# Variants of an antibody Fv against a cupin domain

## The starting design

The starting design was an antibody Fv modelled across the strands and loops of a cupin domain from Bacillota.

Target: MVVKLNNMEKQVRSELKGGKGDIHFLNCVSKDTIPNCRLLSYMTIPPEGSIGEHEHVEETECYVIKSGKGVVIDNGKKIDISAGDVVITGNGDVHSVINTENEDLEILAFIVLN

Starting Fv: VH: QVQLQESGPGLVKPSETLSLTCTVSGFSGNRGLRHWVRQAPGKGLEWLGVIRRGGKTNYNTPFTSRLTISVDTSKNQFSLKLSSVTAADTAVYYCARTDEDDGEHWGQGTLVTVSS VL: EIVLTQSPDFQSVTPKEKVTITCRASQSVYHALHWYQQKPDQSPKLLIKHANTLESGIPSRFSGSGSGTDFTLTINSLEAEDAATYYCQQRLEDPRTFGQGTKLEIK

Here is the predicted structure of the unmutated complex.
């Protein structure tokens, strides 16, 4: 199966998880397409945008940073991120993401069920 | 609607442990971040610490050796214990909860006086 | 730890005037700064989140601006009920420190 970029579902989430701005999603698959994966999406975080602090339960979220720079708040600790970095947030962890630059922060995100 | 209420002794002797409980109503479960904040009489707000769903705690630097925050989900409560108190720990103590869906809620605050 | 310094510590104000309160962070907090109002014998009340986003139910005479290290809370056309102490808080990282507070009193 190949999912073409032009056929991906577009979604805009405002103040995602209590964050700032509009987060743009390209949802690569529906939730039942890949076993034990409930999300596979491109996310675009605009300048000064953020995803608010949120929890993961019985799942692992992975961000692959495609382009841009920002910070992750990992259980209250600020950690710089840039293109090529991988952010892994496991069961029971709380994280948030902030775009610190004047360019878009582009992330491939996926969630694996435990 | 989510509501928070602090409870515990209003008077604690020096060198003893200050113990407070925050009861959460209008929500049940372990979701959200649970904070303690205090305010000495006539002074500003001081963030004490937080407990996150995974049971992970972070405490403000001056309190790392004396402060314990815990959660009892079955009673819909979270607690603060501050050991080895002095008169400097006299304050109004507030509990607060922040959540990605429910927003932010504060208790009314409770005065704890440390005196012999 | 990120230190927040507010200015002024105290201001005596006249109703219907514009009031400006500043908050300076010891290092960049980007836009992760919140503003609270605390009236006597009450818990703090969230006014502004993320530097400039007005919390639901808060009057539009309140506004916030700034990013990085320099932030401003503005009360446009002050009301008598706005007499309170105002705090900034950084929400970037633990410890989630507060500024020392700014007390507004009505003349």
């Amino acid at each position: 199966m190949v999912v073409k970029l032009n056929n991906m579902e577009k979604q805009v989430r405002s103040e995602l998880k209590g964050g700032k701005g509009d987060i743009h999603f390209l949802n690569c698959v529906s939730k039942d397409t890949i076993p034990n994966c409930r999300l596979l999406s491109y996310m675009t975080i605009p300048p000064e945008g953020s995803i608010g602090e949120h929890e993961h339960v019985e799942e692992t979220e992975c961000y692959v940073i495609k382009s841009g720079k920002g910070v992750v708040i990992d259980n209250g600790k600020k950690i710089d991120i840039s293109a090529g970095d991988v952010v892994i947030t496991g069961n029971g962890d709380v994280h948030s993401v902030i775009n610190t630059e004047n360019e878009d922060l582009e992330i491939l995100a996926f969630i694996v069920l435990n | 609607q989510v509501q928070l209420q602090e409870s515990g002794p209003g008077l604690v002797k020096p060198s003893e442990t200050l113990s407070l409980t925050c009861t959460v109503s209008g929500f049940s479960g372990n979701r959200g971040l649970r904070h303690w904040v205090r305010q000495a009489p006539g002074k500003g707000l001081e963030w004490l610490g937080v407990i996150r769903r995974g049971g992970k705690t972070n405490y403000n630097t001056p309190f790392t050796s004396r402060l314990t925050i815990s959660v009892d989900t079955s009673k819909n409560q979270f607690s603060l214990k501050l050991s080895s108190v002095t008169a400097a720990d006299t304050a109004v103590y507030y509990c607060a909860r922040t959540d990605e869906d429910d927003g932010e809620h504060w208790g009314q605050g409770t005065l704890v006086t440390v005196s012999s | 730890e990120i230190v927040l310094t507010q200015s002024p510590d105290f201001q005596s104000v006249t109703p219907k005037e514009k009031v400006t309160i500043t908050c300076r962070a010891s290092q960049s907090v980007y836009h992760a700064l919140h503003w609270y109002q605390q009236k006597p014998d009450q818990s703090p009340k969230l006014l502004i989140k993320h530097a400039n986003t007005l919390e639901s139910g808060i009057p539009s005479r309140f506004s916030g601006s700034g990013s990085g290290t320099d932030f401003t809370l503005t009360i446009n056309s002050l009301e008598a009920e706005d007499a309170a102490t105002y705090y900034c808080q950084q929400r970037l990282e633990d410890p989630r420190t507060f500024g020392q507070g700014t007390k507004l009193e009505i003349k």

All structures were computer-generated, and their binding effects were predicted rather than measured. Binder residues carry H: (heavy) or L: (light), target residues have no prefix, and numbering is sequential along each chain.

The heavy chain faced an acidic surface, where H:R52, H:R53 and H:K56 formed salt bridges with E53, E55 and D93, respectively. L:R96 also paired with E53. The light chain laid L:Y30 against V71 and T100 and L:L92 against I73 and K78, while its CDR-L2 hydrogen-bonded to the loop from G18 to K20. Each candidate was built from and compared with the best design so far, termed the reference.

## H:R53→V + L:L92→Q

H:R53 lay against V57 as well as pairing with E55, and L:L92 contacted I73 and K78. The double mutation was predicted to be strongly unfavorable for binding. No reliable pose emerged. Losing either the charge pair or the nonpolar contact could have been responsible.

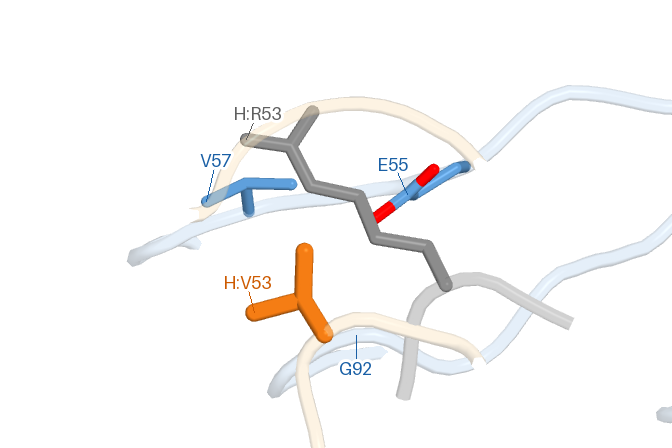
H:R53→V near E55, V57 and G92, with the old side chain in gray, the new one in orange and target residues in blue. Only one of the repeated predictions is pictured each time, with dashes for its possible hydrogen bonds; some don't hold up in repeat predictions, and the text doesn't count them.

## H:R52→Q

H:R52 paired with E53 and rested on N75 and V94. Computed against the reference, the outcome was sharply negative for binding. Glutamine hydrogen-bonded to N75 and still touched V94, but the E53 bridge disappeared and the pose shifted, costing light-chain contacts with E15 and K20. The arginine probably helped to position the whole Fv.

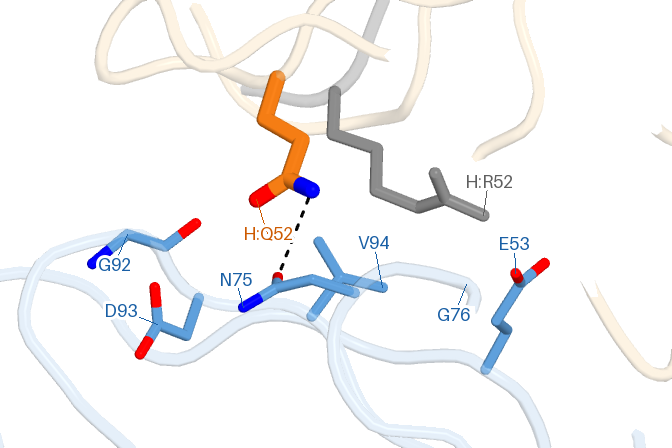
H:R52→Q with E53, N75 and V94.

## H:E100→S + L:H31→E

H:E100 bridged to K17 and touched the target's H54, while L:H31 sat against K20 and E48. The model expected binding to fall steeply. It could not place this candidate with confidence, so a lost salt bridge and repulsion from E48 remained only possible explanations.

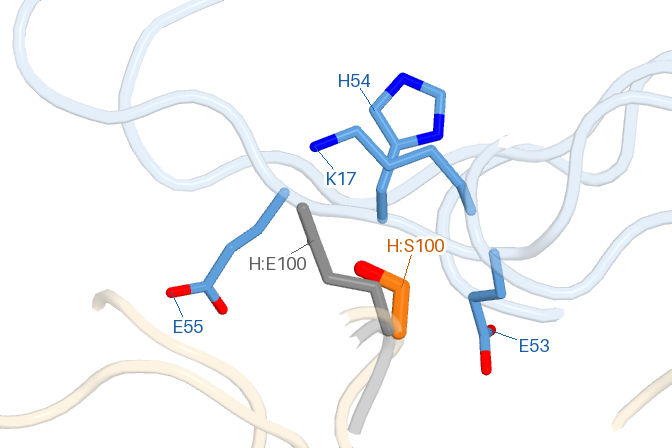
H:E100→S with the target's K17, E53 and H54.

## L:Y30→S + L:D94→F

L:Y30 covered V71 and T100, and L:D94 shared a backbone hydrogen bond with G76. The modelled interface was likely far worse than that of the reference. The pose was uncertain, although serine would plausibly leave bare the surface that the tyrosine ring had covered.

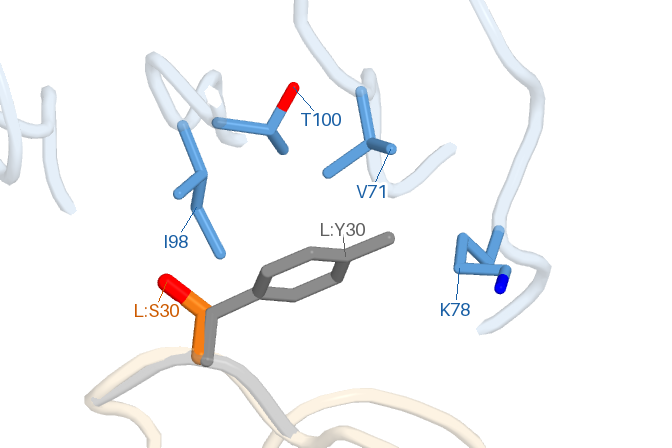
L:Y30→S laid onto the reference pose, near V71 and T100.

## L:Y30→Q + L:T53→H

The same tyrosine was replaced together with L:T53, which only grazed E15 and K20. Predicted affinity was much lower than that of the reference. Again there was no dependable pose. Loss of the ring was a shared suspect, but the second mutation could also have contributed.

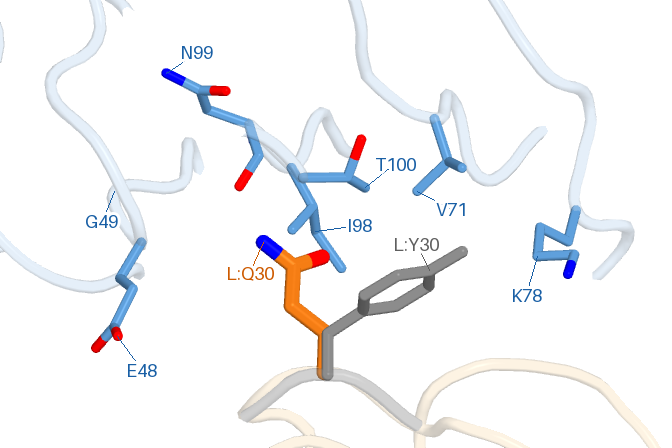
L:Y30→Q superimposed on the reference pose, near V71, I98 and T100.

## H:G54→N

H:G54 met the target through a backbone hydrogen bond with G92. The mutation was predicted to be favorable, and this candidate became the reference. Asparagine rested on G92 and hydrogen-bonded to D93 and the backbone of N91 and G92. Its amide, both donor and acceptor, apparently suited polar groups that glycine could not reach. Elsewhere, H:R52 traded its E53 bridge for a bond to the N75 backbone, and L:H31 gained a hydrogen bond to S50.

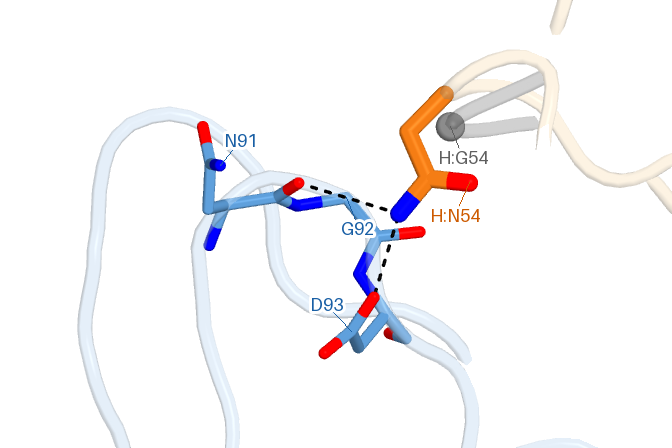
H:G54→N with N91, G92 and D93.

## H:N58→L + H:D99→N

H:N58 hydrogen-bonded to the N75 backbone, whereas H:D99 had no persistent contact. The computed outcome was about flat for binding, and the reference was retained. The new residues only brushed N75 and E55, respectively, while H:E100 lost its K17 bridge and approached the like-charged E55. Either the lost bonds mattered little or removing the aspartate's charge offset them.

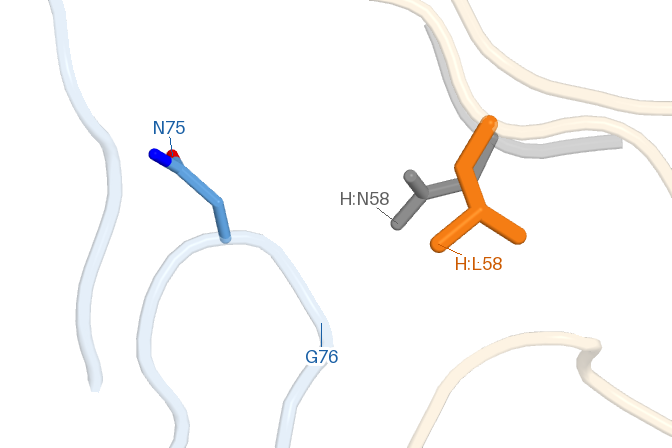
H:N58→L with N75 and G76.

## H:D99→L + L:A32→V

H:D99 still lacked a stable partner, and L:A32 scarcely reached I98. The model expected binding to rise, and both mutations were carried forward. Valine packed against I98, while leucine made no lasting contact. H:R53 lost its packing on E55, and L:H50 its backbone bond to K20. Better nonpolar packing, less negative charge near an acidic surface, or both may have outweighed those losses.

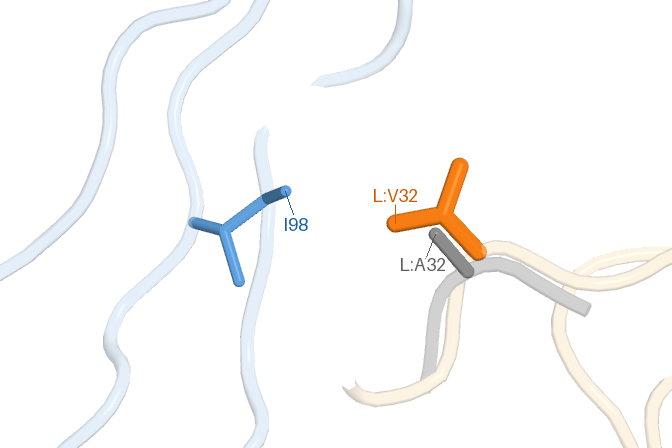
L:A32→V with I98.

## L:H31→S + L:D94→Y

L:H31 touched K20 and hydrogen-bonded to S50, and L:D94 held G76 through its backbone. The modelled interface was likely much poorer than the reference's. Serine kept the K20 contact but not the S50 bond. Tyrosine preserved the G76 bond and leaned on N75, which lost its hydrogen bonds with H:R52 and H:N58. The bulky ring may have disturbed that polar network.

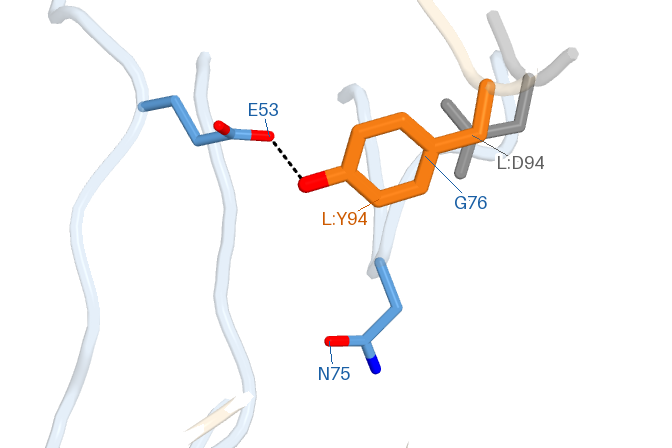
L:D94→Y with E53, N75 and G76.

## H:N54→G + H:D101→E

H:N54 bonded to N91, G92 and D93, while H:D101 lay against K17. Predicted affinity was lower than that of the reference. Glutamate formed a salt bridge with K17, but glycine made no stable contact and H:R52 lost a hydrogen bond to N75. Given the earlier single mutation at this position, removing the asparagine was the likelier cause.

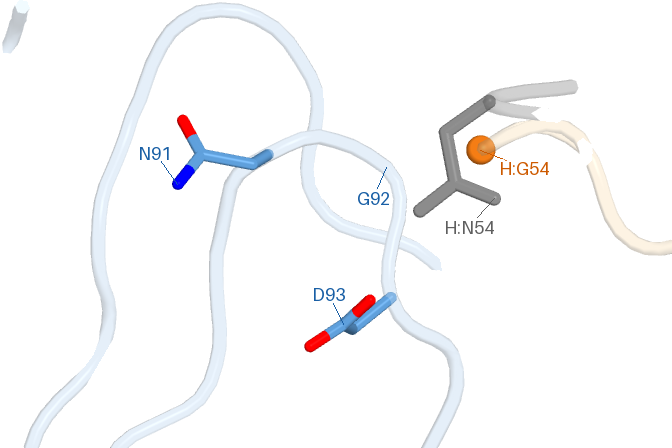
H:N54→G with N91, G92 and D93.

## L:Y30→S + L:H31→E

L:Y30 rested on V71 and T100, and its neighbor L:H31 engaged K20 and S50. Together the mutations were predicted to be highly unfavorable. Serine hardly reached T100. Glutamate bridged to K20 but sat near the like-charged E48, and H:R53 lost its E55 bridge. The new charge pair seemingly could not repay the lost contacts and added repulsion.

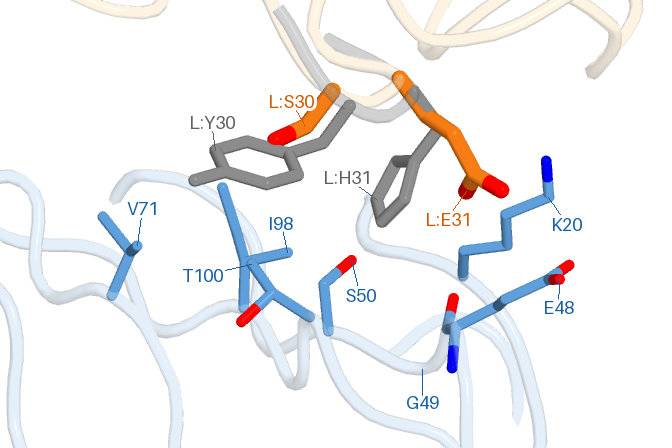
L:Y30→S + L:H31→E with K20, E48, S50, V71 and T100.

## H:E100→G + L:H31→F

In the reference, H:E100 lay against K17 and E53 without a salt bridge, and L:H31 contacted K20 and S50. The computed outcome was positive for binding, and this candidate became the reference. Glycine made a backbone-to-backbone hydrogen bond with E53, while phenylalanine spread across K20, E48, S50 and I98. L:H50 regained its bond to K20, although L:L92 left I73. Broader ring packing and removal of an acid beside E53 were both plausible gains, but neither was tested alone.

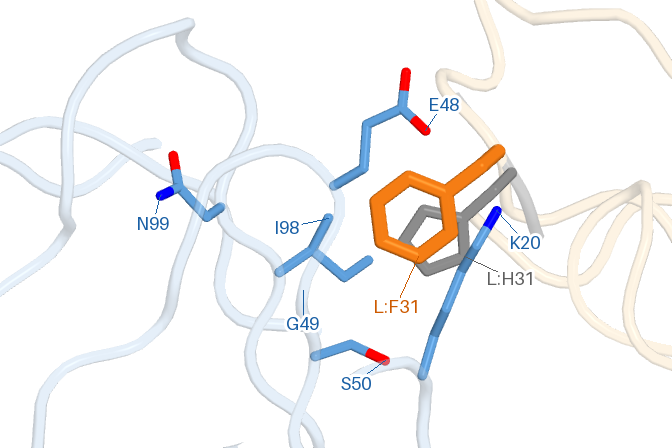
L:H31→F with K20, E48, S50 and I98.

## L:K49→H

The framework residue L:K49 formed a salt bridge with E15. The model expected binding to hold roughly steady, and the lysine was kept. Histidine only skimmed E15, G18 and G19. L:H50 lost its backbone bond to K20, while L:Y30 picked up I98. The bridge probably contributed little, as is common when charges can be solvated instead.

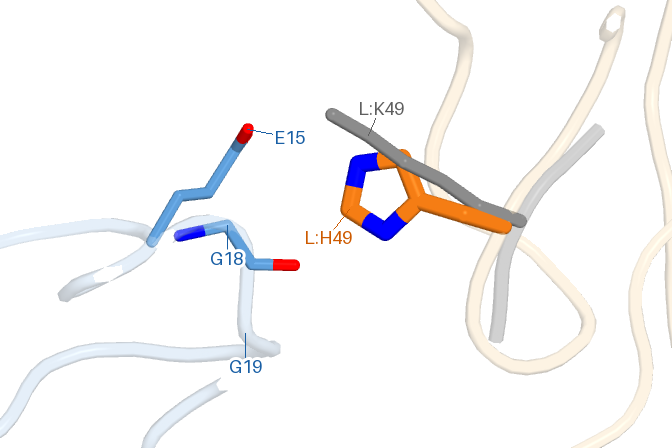
L:K49→H with E15, G18 and G19.

## H:N54→S + H:D101→W

H:N54 bonded to the segment from N91 to D93, and H:D101 now bridged to K17. The modelled interface was likely worse than that of the reference. Serine bonded to G92 and D93 but missed N91. Tryptophan made only glancing contact with K17 and G18, and H:G100 lost its bond to E53. The shorter polar side chain, the disturbed CDR-H3, or both could have explained the decline.

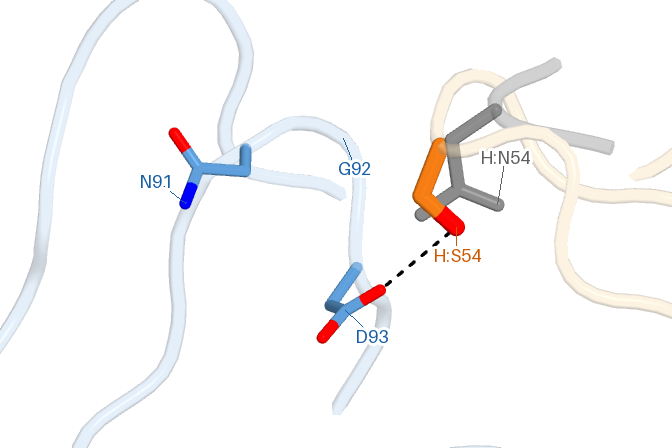
H:N54→S with N91, G92 and D93.

## L:Y30→R + L:L92→I

L:Y30 covered V71 and T100, and L:L92 touched K78. Predicted affinity was far below that of the reference. Isoleucine preserved the K78 contact, whereas arginine kept T100 but lost V71. This again suggested that the tyrosine ring suited the nonpolar patch, although a cost from isoleucine's different branching was not excluded.

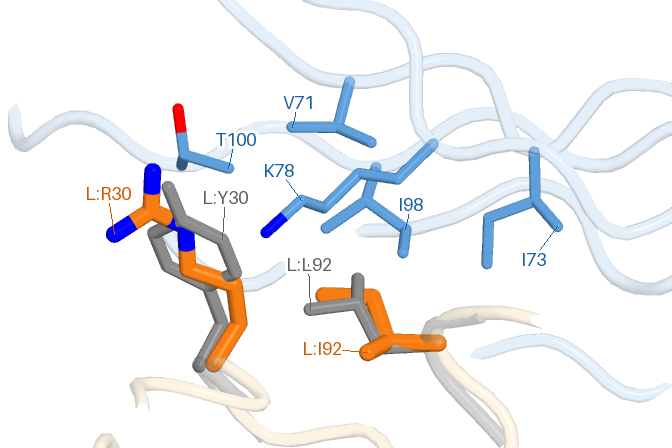
L:Y30→R + L:L92→I with V71, I73, K78 and T100.

## The resulting design

The best design overall carried H:G54→N + H:D99→L + H:E100→G + L:H31→F + L:A32→V. It was predicted to bind far better than the starting Fv, and its interface was modelled with confidence.

Final Fv: VH: QVQLQESGPGLVKPSETLSLTCTVSGFSGNRGLRHWVRQAPGKGLEWLGVIRRNGKTNYNTPFTSRLTISVDTSKNQFSLKLSSVTAADTAVYYCARTLGDDGEHWGQGTLVTVSS VL: EIVLTQSPDFQSVTPKEKVTITCRASQSVYFVLHWYQQKPDQSPKLLIKHANTLESGIPSRFSGSGSGTDFTLTINSLEAEDAATYYCQQRLEDPRTFGQGTKLEIK

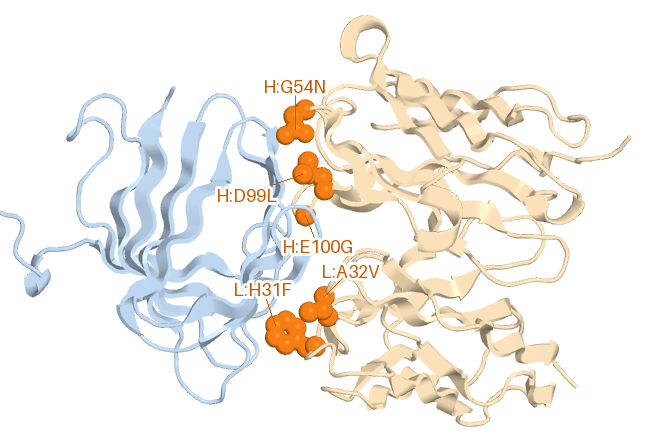
The final complex, with the target in pale blue, the binder in pale orange and side chains that differ from the start as orange spheres.

## What the predictions favored

On the acidic surface, the predictions favored a basic, hydrogen-bonding CDR-H2. Single mutations supported arginine at H:52, against N75 and V94, and asparagine at H:54, reaching N91, G92 and D93. H:R53, H:K56 and L:R96 supplied salt bridges, although none was tested alone. In CDR-H3, the preferred combination was an uncharged H:99, glycine at H:100 beside E53, and aspartate at H:101 facing K17.

In CDR-L1, the predictions favored aromatic and nonpolar packing: tyrosine at L:30 over V71 and T100, phenylalanine at L:31 across K20, E48, S50 and I98, and valine at L:32 against I98. All of this evidence came from paired mutations, as did the case for keeping leucine at L:92. The bonds made by L:K49 and H:N58 appeared more dispensable.

The changes to avoid were those present in candidates with much weaker predicted binding, chiefly loss of either CDR-H2 arginine or the L:30 ring, an acidic or small residue at L:31, and a bulky aromatic at L:94 beside N75. A new salt bridge did not rescue candidates that gave up well-placed packing or hydrogen bonds.